Side-chain substitutions in an antibody Fv against a bacterial ferredoxin-type protein

The starting design is an antibody Fv whose heavy-chain (HC) and light-chain (LC) loops sit across short helices and loops of a bacterial 4Fe-4S ferredoxin-type domain-containing protein. All structures and effects on binding are computed estimates, untested by experiment.

Target: MSLFDFFLKSEVNPRDLKDKTLKVNKTRCPQNHRCPSVRACPVGALTQDKYEAPKIDLKKCVKCGKCLRVCPTGAISFQ

Starting design: VH: EVQLVESGGGLVQPGGSLRLSCAASGFNLEYYWMHWVRQAPGKGLEWVAYILAEGDLTYYADSVKGRFTISADTSKNTAYLQMNSLRAEDTAVYYCARSLAAYGGNATALIYWGQGTLVTVSS VL: DIQMTQSPSSLSASVGDRVTITCRASQSISDNLAWYQQKPGKAPKLLIYSATSLQSGVPSRFSGSRSGTDFTLTISSLQPEDFATYYCQQSHDYTWTFGQGTKVEIK

In silico complex, binder last:
């Protein structure tokens, strides 16, 4: 699934993400679960040390947005 | 126009089972967090479970974990709540609801709600 | 579980009064809090999301605020149609919880 196809199926406007950077807001993360966003990242850009908030390798990130959709607390966003 | 329509409520004996349906229209259910929230007669709101169908992610309240299963059939744009081992305290109106947004901070509030379906668990 | 303690449990007020309802979270929840209005026999209606953001179509007399783990819903000038029960709801944890509700009665 291309990045464009992903956003069409999720009803997300791709233009909203073009000039933005992926960020983790640790205060929105409960830090008590394995993060579903880590497993959802197709390029392995997210890692987690135990249950801490995930860390993002921005050099690997392809801005696909899968990590946002599977985060139940809204801790991950493009800014 | 977004609509959510619950069905499947009714009278059931303790220990019995019932399956609720939430038929969605006006949006693709696959990409939104779908919730069940219940309200016992004269009582407040109690969150039950949610699902994100695209990621096959489910989470449950402790009071129903192991007895209830939330699921979705994206080809029918419908969510389900399978309720097993029912108890009198499960008697409630059951609402399905959709998150405000598909993702992010706005996905943590519920904007669209169905009309509710009554489940009565009694001998 | 994160407990949401809502107060008062009920109140009576006159049309035009400023009404304040509070929720206290048992731990930090950031701004992961929503407020709902529910009238008898109806599904809840979203008023406020992300602690302070007014949902589209909701009258501007409604506002939300946060101080630490204390969250407040304010109705600046109570109207007759505001007779309802109000609930707060946290979404910081993977398992959600609602407050117990506050019934607002018009004198």
């Amino acid at each position: 699934m291309s990045l464009f196809d992903f956003f069409l199926k999720s009803e997300v406007n791709p233009r909203d993400l073009k000039d933005k950077t992926l960020k983790v807001n640790k205060t929105r993360c409960p830090q008590n679960h394995r993060c579903p966003s880590v497993r959802a990242c197709p390029v392995g850009a997210l890692t987690q040390d135990k249950y801490e908030a995930p860390k993002i390798d921005l050099k690997k990130c392809v801005k696909c947005g899968k990590c946002l959709r599977v985060c139940p607390t809204g801790a991950i966003s493009f800014q | 126009e977004v609509q959510l329509v619950e069905s499947g409520g009714g009278l059931v004996q303790p220990g019995g089972s019932l399956r609720l349906s939430c038929a969605a229209s006006g949006f693709n259910l696959e990409y939104y967090w779908m919730h069940w929230v219940r309200q016992a007669p004269g009582k407040g709101l109690e969150w039950v479970a949610y699902i994100l169908a695209e990621g096959d992610l489910t989470y449950y309240a402790d009071s129903v974990k192991g007895r209830f299963t939330i699921s979705a059939d994206t080809s029918k744009n419908t969510a389900y709540l399978q309720m097993n081992s029912l108890r009198a305290e499960d008697t409630a109106v059951y609402y399905c609801a959709r998150s405000l947004a598909a993702y992010g901070g706005n996905a943590t509030a519920l904007i669209y709600w169905g009309q509710g379906t009554l489940v009565t668990v009694s001998s | 579980d994160i407990q949401m303690t809502q107060s008062p449990s009920s109140l009576s007020a006159s049309v035009g009064d400023r009404v304040t309802i509070t929720c206290r979270a048992s731990q930090s929840i950031s701004d992961n809090l929503a407020w709902y209005q529910q009238k008898p026999g109806k599904a809840p209606k979203l008023l406020i999301y992300s602690a302070t953001s007014l949902q589209s179509g909701v009258p501007s007399r409604f506002s939300g605020s946060r101080s630490g783990t204390d969250f407040t819903l304010t109705i600046s000038s109570l109207q007759p149609e505001d007779f309802a029960t109000y609930y707060c709801q946290q979404s910081h944890d993977y398992t959600w919880t609602f407050g117990q509700g506050t019934k607002v009665e018009i004198k």

Numbering is sequential along each chain, with no antibody scheme applied. Binder residues carry HC or LC, and unlabelled residues belong to the target.

HC Trp33, Tyr50, Leu52 and Leu57 cover a nonpolar patch formed by Pro36, Val70 and Pro72, while HC Tyr103 lies against Val12, Leu68 and Arg69. The light chain meets the stretch from Thr27 to Pro36. Salt bridges join HC Glu54 to Arg69 and LC Asp31 to Arg28.

The first mutant, HC Y59L + LC S30G, is predicted to bind far more weakly than the start. HC Tyr59 only grazes Pro36, and LC Ser30 rests against Thr27 and Arg28. The mutant has no reliable bound pose, so neither substitution can be singled out.

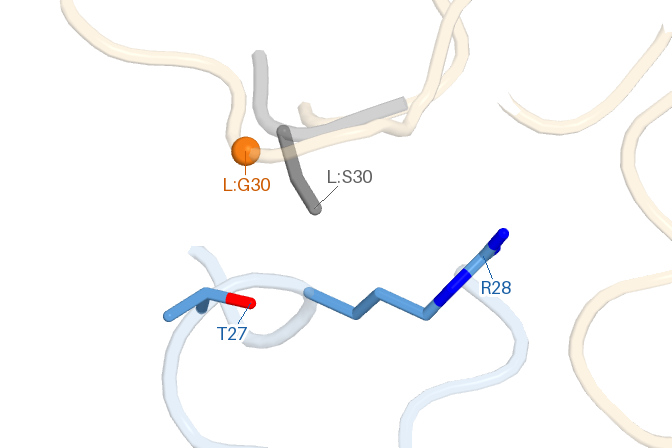
LC S30G near Thr27 and Arg28, with the old side chain gray, the new one orange and target residues blue. In every panel, a dashed line is a polar contact in that particular model; a bond that most other predictions lack is treated as absent in the text.

HC F27I + LC N32Q gives a stronger predicted binder than the start. HC position 27 makes no lasting contact either way. LC Asn32 hydrogen-bonds to Arg28, whereas the longer glutamine packs against Arg28 and bonds to the Thr73 backbone, perhaps tying two target segments together. Both substitutions are kept.

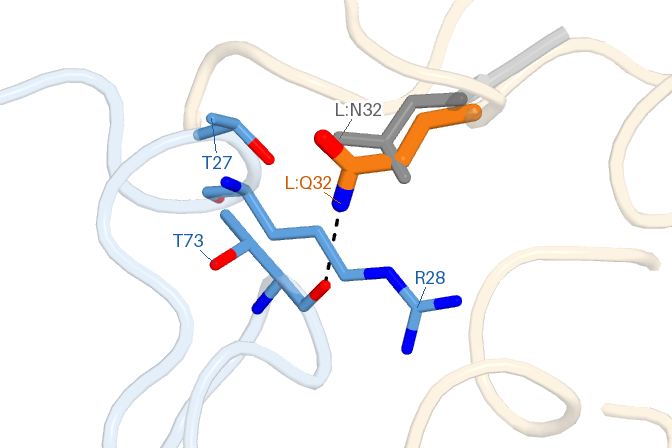
LC N32Q with Thr27, Arg28 and Thr73.

With HC Y31G + LC Q32N, predicted affinity falls below that of the best design so far. Glycine gives up the packing of HC Tyr31 on Met1, Phe6 and Lys9, and its hydrogen bond to Lys9. LC Asn32 returns to bonding with Arg28 and leaves Thr73. Either loss could matter.

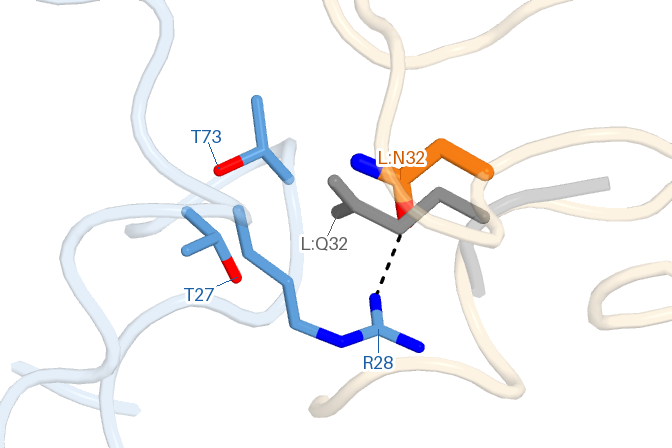
LC Q32N with Thr27, Arg28 and Thr73.

HC Y32M + LC D31M + LC Y94K is modelled as a far weaker binder. HC Tyr32 has little contact here, but LC Asp31 pairs with Arg28, and LC Tyr94 spreads over Pro30, His33, Pro36, Pro72 and Thr73. Removing both a charge pair and a broad aromatic contact may explain why no dependable pose emerges.

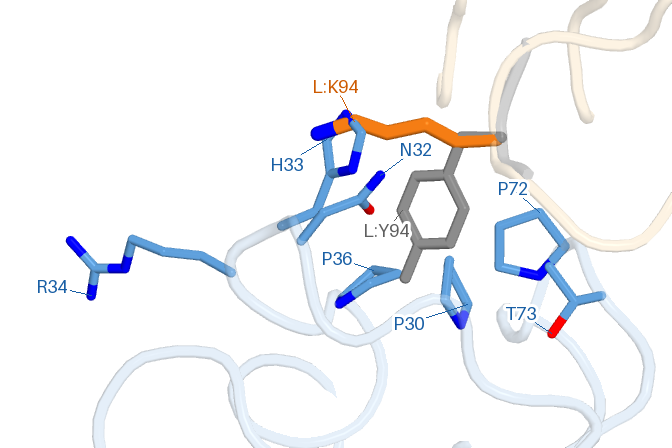
LC Y94K, laid onto the earlier design's pose, with Pro30, His33, Pro36, Pro72 and Thr73.

HC E54D + HC G105D yields weaker predicted binding. The shorter HC Asp54 keeps the salt bridge to Arg69, and HC Asp105 adds one to Arg28, which the glycine only brushed. The contacts do not explain the decline, though a new charge pair need not repay the cost of shedding water.

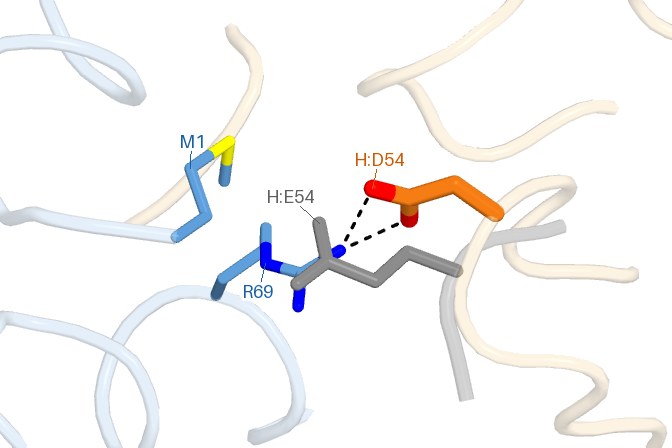
HC E54D with Met1 and Arg69.

With HC N28T + HC L100G + LC W96R, predicted affinity rises sharply. LC Trp96 has no steady contact, but arginine, a long hydrogen-bond donor, reaches the Pro72 backbone. HC Thr28 just reaches Leu8, and HC position 100 stays off the target. Nearby, HC Tyr32 now bonds to the Leu8 backbone and packs on Leu8 and Glu11. The credit is shared, and all three substitutions carry forward.

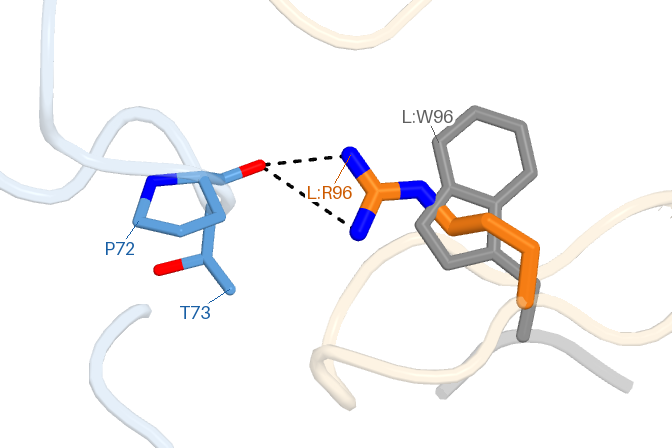
LC W96R with Pro72 and Thr73.

Built on this new design, HC R98K + HC Y103L is predicted to be the weaker binder. Lysine keeps the charge of HC Arg98 but loses its salt bridge to Glu11. HC Leu103 retains the tyrosine's nonpolar contacts with Val12, Leu17, Leu68 and Phe78, but loses Ser10 and the hydrogen bond to Arg69. Matching charge or hydrophobicity alone seems insufficient.

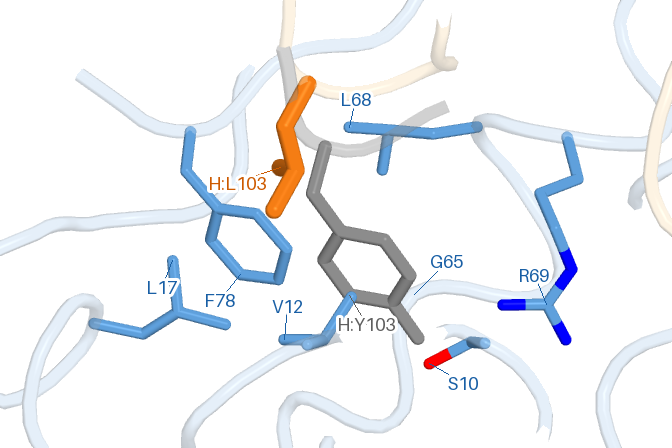
HC Y103L with Val12, Leu17, Leu68, Arg69 and Phe78.

LC Q32H + LC Y94L also gives weaker modelled binding. Histidine preserves the bond to the Thr73 backbone and adds one to Arg28. LC Leu94, however, covers only His33 and Pro72, giving up Pro30, Pro36 and Thr73. A flat ring probably suits these prolines better than a small branched side chain.

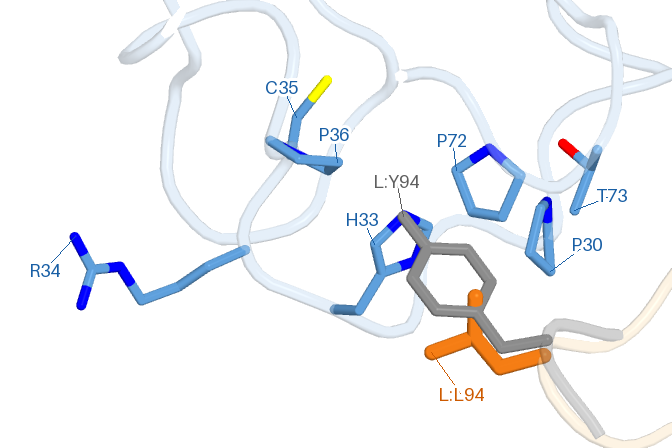
LC Y94L with Pro30, His33, Pro36, Pro72 and Thr73.

With HC T28V + HC A101S, predicted affinity rises. HC Val28 skims Leu8 as threonine did. HC Ala101 packs on Glu11, whereas serine uses its hydroxyl to bond to the Ser10 backbone, and HC Tyr31 gains packing on Leu8. A closer fit to this N-terminal segment is a plausible cause. The pair is kept and becomes the basis for comparison.

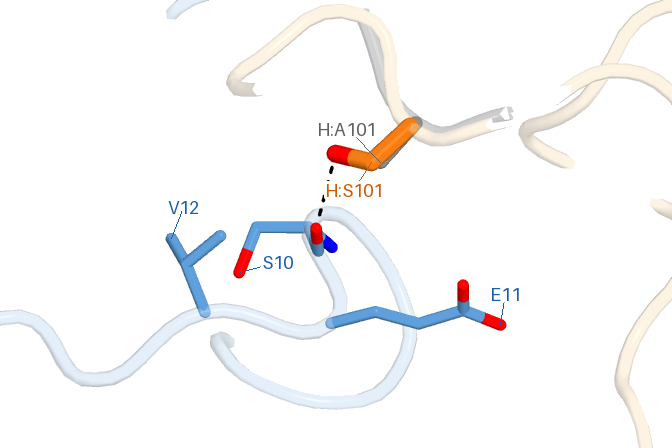
HC A101S with Ser10, Glu11 and Val12.

HC Y32I + LC Q32Y is predicted to bind far more weakly than the best design so far. Isoleucine loses all the contacts of HC Tyr32, including hydrogen bonds along the backbone of Leu8, Ser10 and Glu11, and HC Ser101 releases Ser10. LC Tyr32 keeps the Thr73 bond and adds one to the Gly74 backbone, which suggests that the damage lies on the HC side.

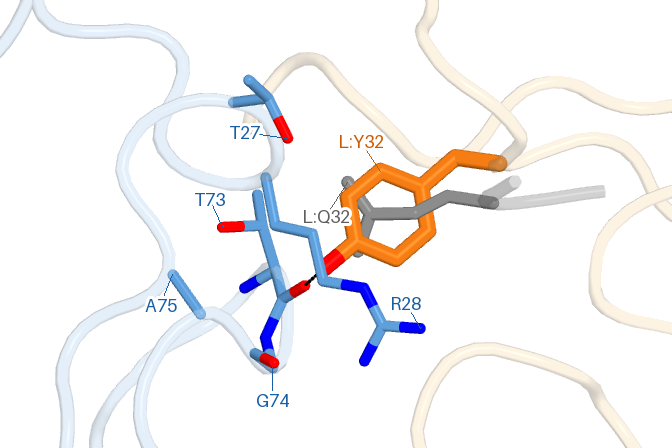
LC Q32Y with Arg28, Thr73 and Gly74.

HC E54D + HC S101K + LC H92F gives a much weaker predicted binder. Locally it looks attractive: HC Asp54 pairs with Lys66 as well as Arg69, HC Lys101 pairs with Glu11, and LC Phe92 adds Cys29 to the histidine's contacts with Arg28 and Pro30. Yet the serine's bond to Ser10 disappears, as does that of HC Tyr32 to Leu8. The long lysine may crowd this segment.

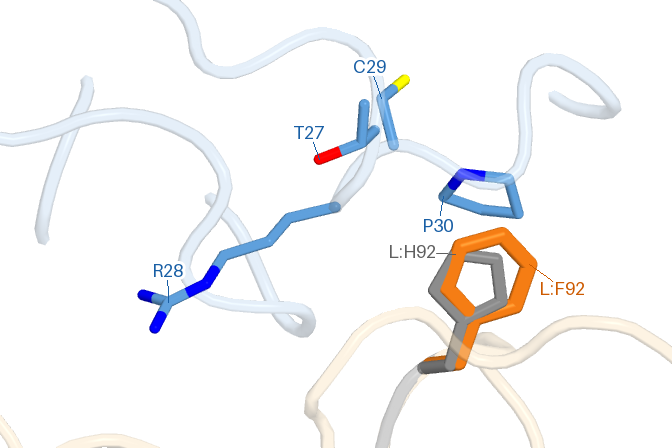
LC H92F with Arg28, Cys29 and Pro30.

With HC Y59I + HC Y103W, computed affinity falls steeply. Isoleucine loses the contact of HC Tyr59 with Pro72. HC Trp103 still lies on Val12, Leu17, Leu68 and Phe78, and reaches Gly65, but abandons Phe6, Ser10 and Arg69. Like leucine, it lacks the tyrosine hydroxyl, which may be what this site needs beyond nonpolar bulk.

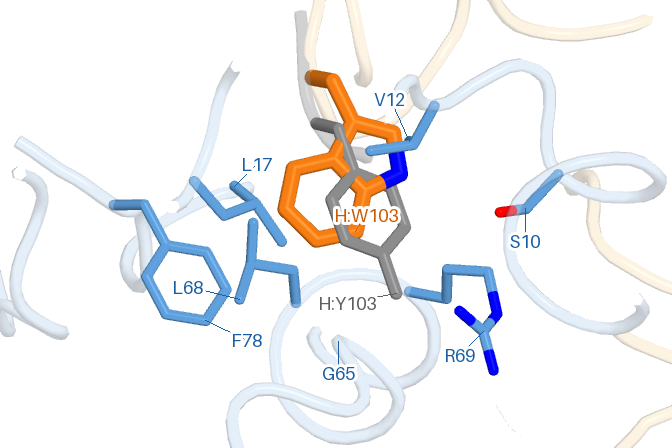
HC Y103W with Val12, Leu17, Gly65, Leu68, Arg69 and Phe78.

HC L57M + HC A102E + LC D31Q is predicted to be far weaker. HC Met57 keeps Pro36 but loses Val70, and neutral LC Gln31 loses the salt bridge to Arg28. HC Glu102 forms no charge pair with Arg69, on which the alanine packed, and touches only Leu68, a poor partner for a carboxylate. Any of these could contribute.

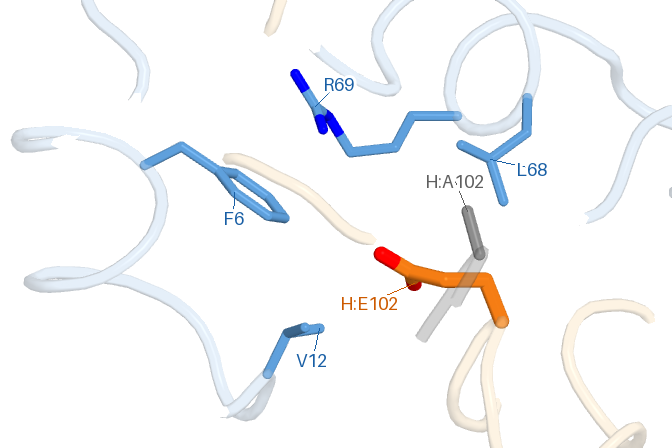
HC A102E with Phe6, Val12, Leu68 and Arg69.

LC Q32N + LC H92Y gives weaker predicted binding. This time LC Asn32 holds the Thr73 backbone but leaves Arg28, so in neither mutant does it engage both as glutamine does. LC Tyr92 adds packing and a backbone hydrogen bond at Cys29, apparently without compensating.

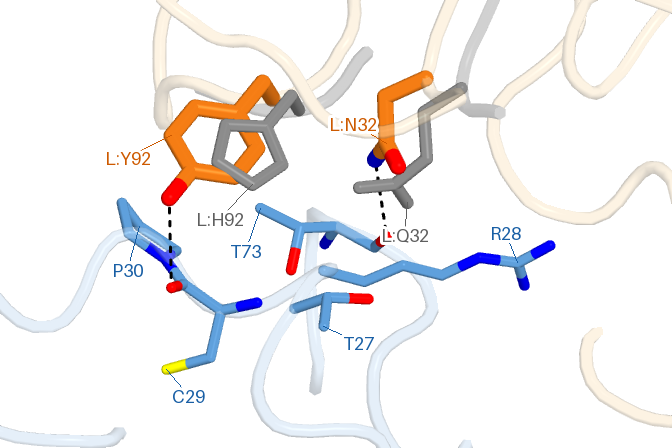
LC H92Y and LC Q32N with Arg28, Cys29, Pro30 and Thr73.

With HC Y59W + HC R98L, predicted affinity falls. The larger ring at HC position 59 moves from Pro72 to His33, and leucine cannot replace the salt bridge from HC Arg98 to Glu11. As in the mutant with lysine there, HC Tyr32 loses its bond to Leu8, so the arginine may help hold this region in place.

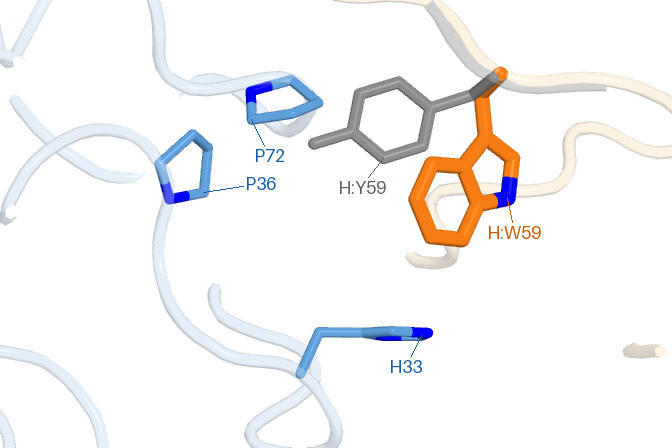
HC Y59W with His33, Pro36 and Pro72.

HC E54D + HC L57N is predicted to bind about as well as the best design so far, which stays unchanged. HC Asp54 loses Arg69 here, and HC Asn57 only grazes Pro36 and Val70, where leucine packed. A new salt bridge from HC Glu30 to Lys9 may compensate, or the lost contacts may matter little.

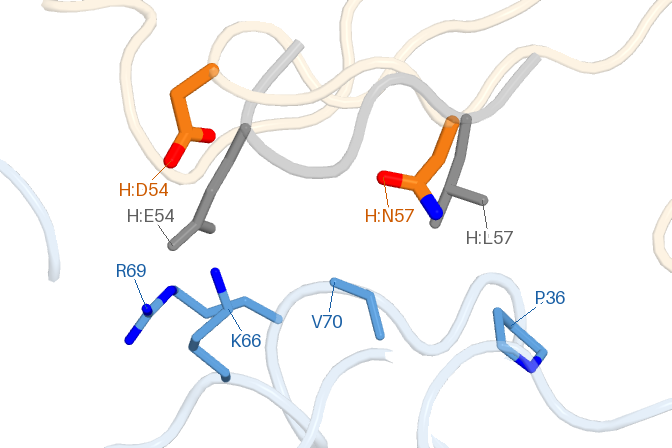
HC L57N and HC E54D with Pro36, Lys66, Arg69 and Val70.

HC L57P + HC S101L gives a far weaker modelled binder. HC Pro57 keeps Val70 but loses Pro36. HC Leu101 packs on Glu11 in place of bonding to Ser10, and HC Tyr32 again loses its bond to Leu8. The echo of the lysine mutant suggests that HC position 101 has little room, although proline could also distort its own loop.

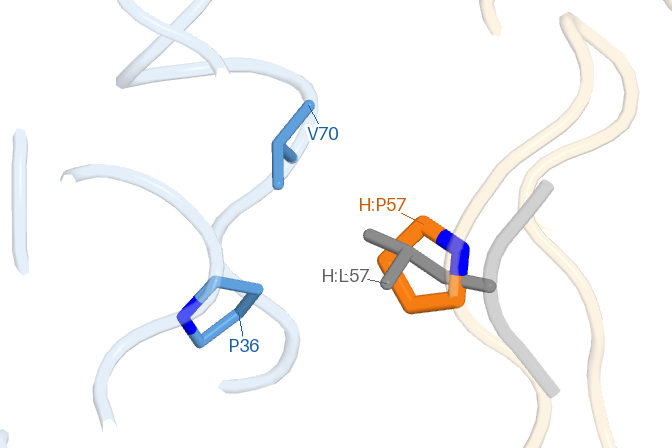
HC L57P with Pro36 and Val70.

The best design overall is the one reached with HC T28V + HC A101S. Relative to the start it carries HC F27I + HC N28V + HC L100G + HC A101S + LC N32Q + LC W96R. It has a confidently modelled interface and is predicted to bind far more strongly.

Final design: VH: EVQLVESGGGLVQPGGSLRLSCAASGIVLEYYWMHWVRQAPGKGLEWVAYILAEGDLTYYADSVKGRFTISADTSKNTAYLQMNSLRAEDTAVYYCARSGSAYGGNATALIYWGQGTLVTVSS VL: DIQMTQSPSSLSASVGDRVTITCRASQSISDQLAWYQQKPGKAPKLLIYSATSLQSGVPSRFSGSRSGTDFTLTISSLQPEDFATYYCQQSHDYTRTFGQGTKVEIK

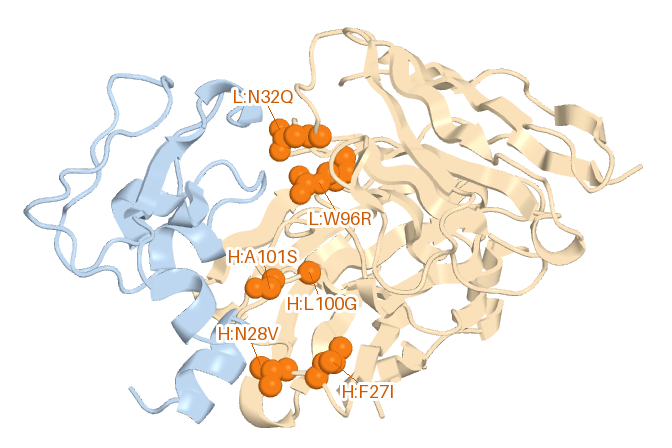
The whole final complex, with the target pale blue, the binder pale orange and side chains that differ from the start as orange spheres.

Since the substitutions come in groups, what this target wants is inferred position by position. Along Leu8 to Glu11, the predictions favor tyrosine at HC 31 and 32, a small hydroxyl side chain at HC 101, and arginine at HC 98 to pair with Glu11. Beside Leu68 and Arg69, they favor a small alanine at HC 102 and tyrosine at HC 103, which combines nonpolar packing with a hydrogen bond.

Around Pro72, the predictions favor aromatic cover from HC Trp33, Tyr50 and Tyr59 and from LC Tyr94, with LC Arg96 and LC Gln32 donating hydrogen bonds to the Pro72 and Thr73 backbone. Arg28 appears to want the acid at LC 31, while HC 54 and 57 seem more tolerant. The predictions argue against bulk at HC 101, against replacing the interface tyrosines, and against adding salt bridges at the expense of the backbone hydrogen bonds along Leu8 to Glu11.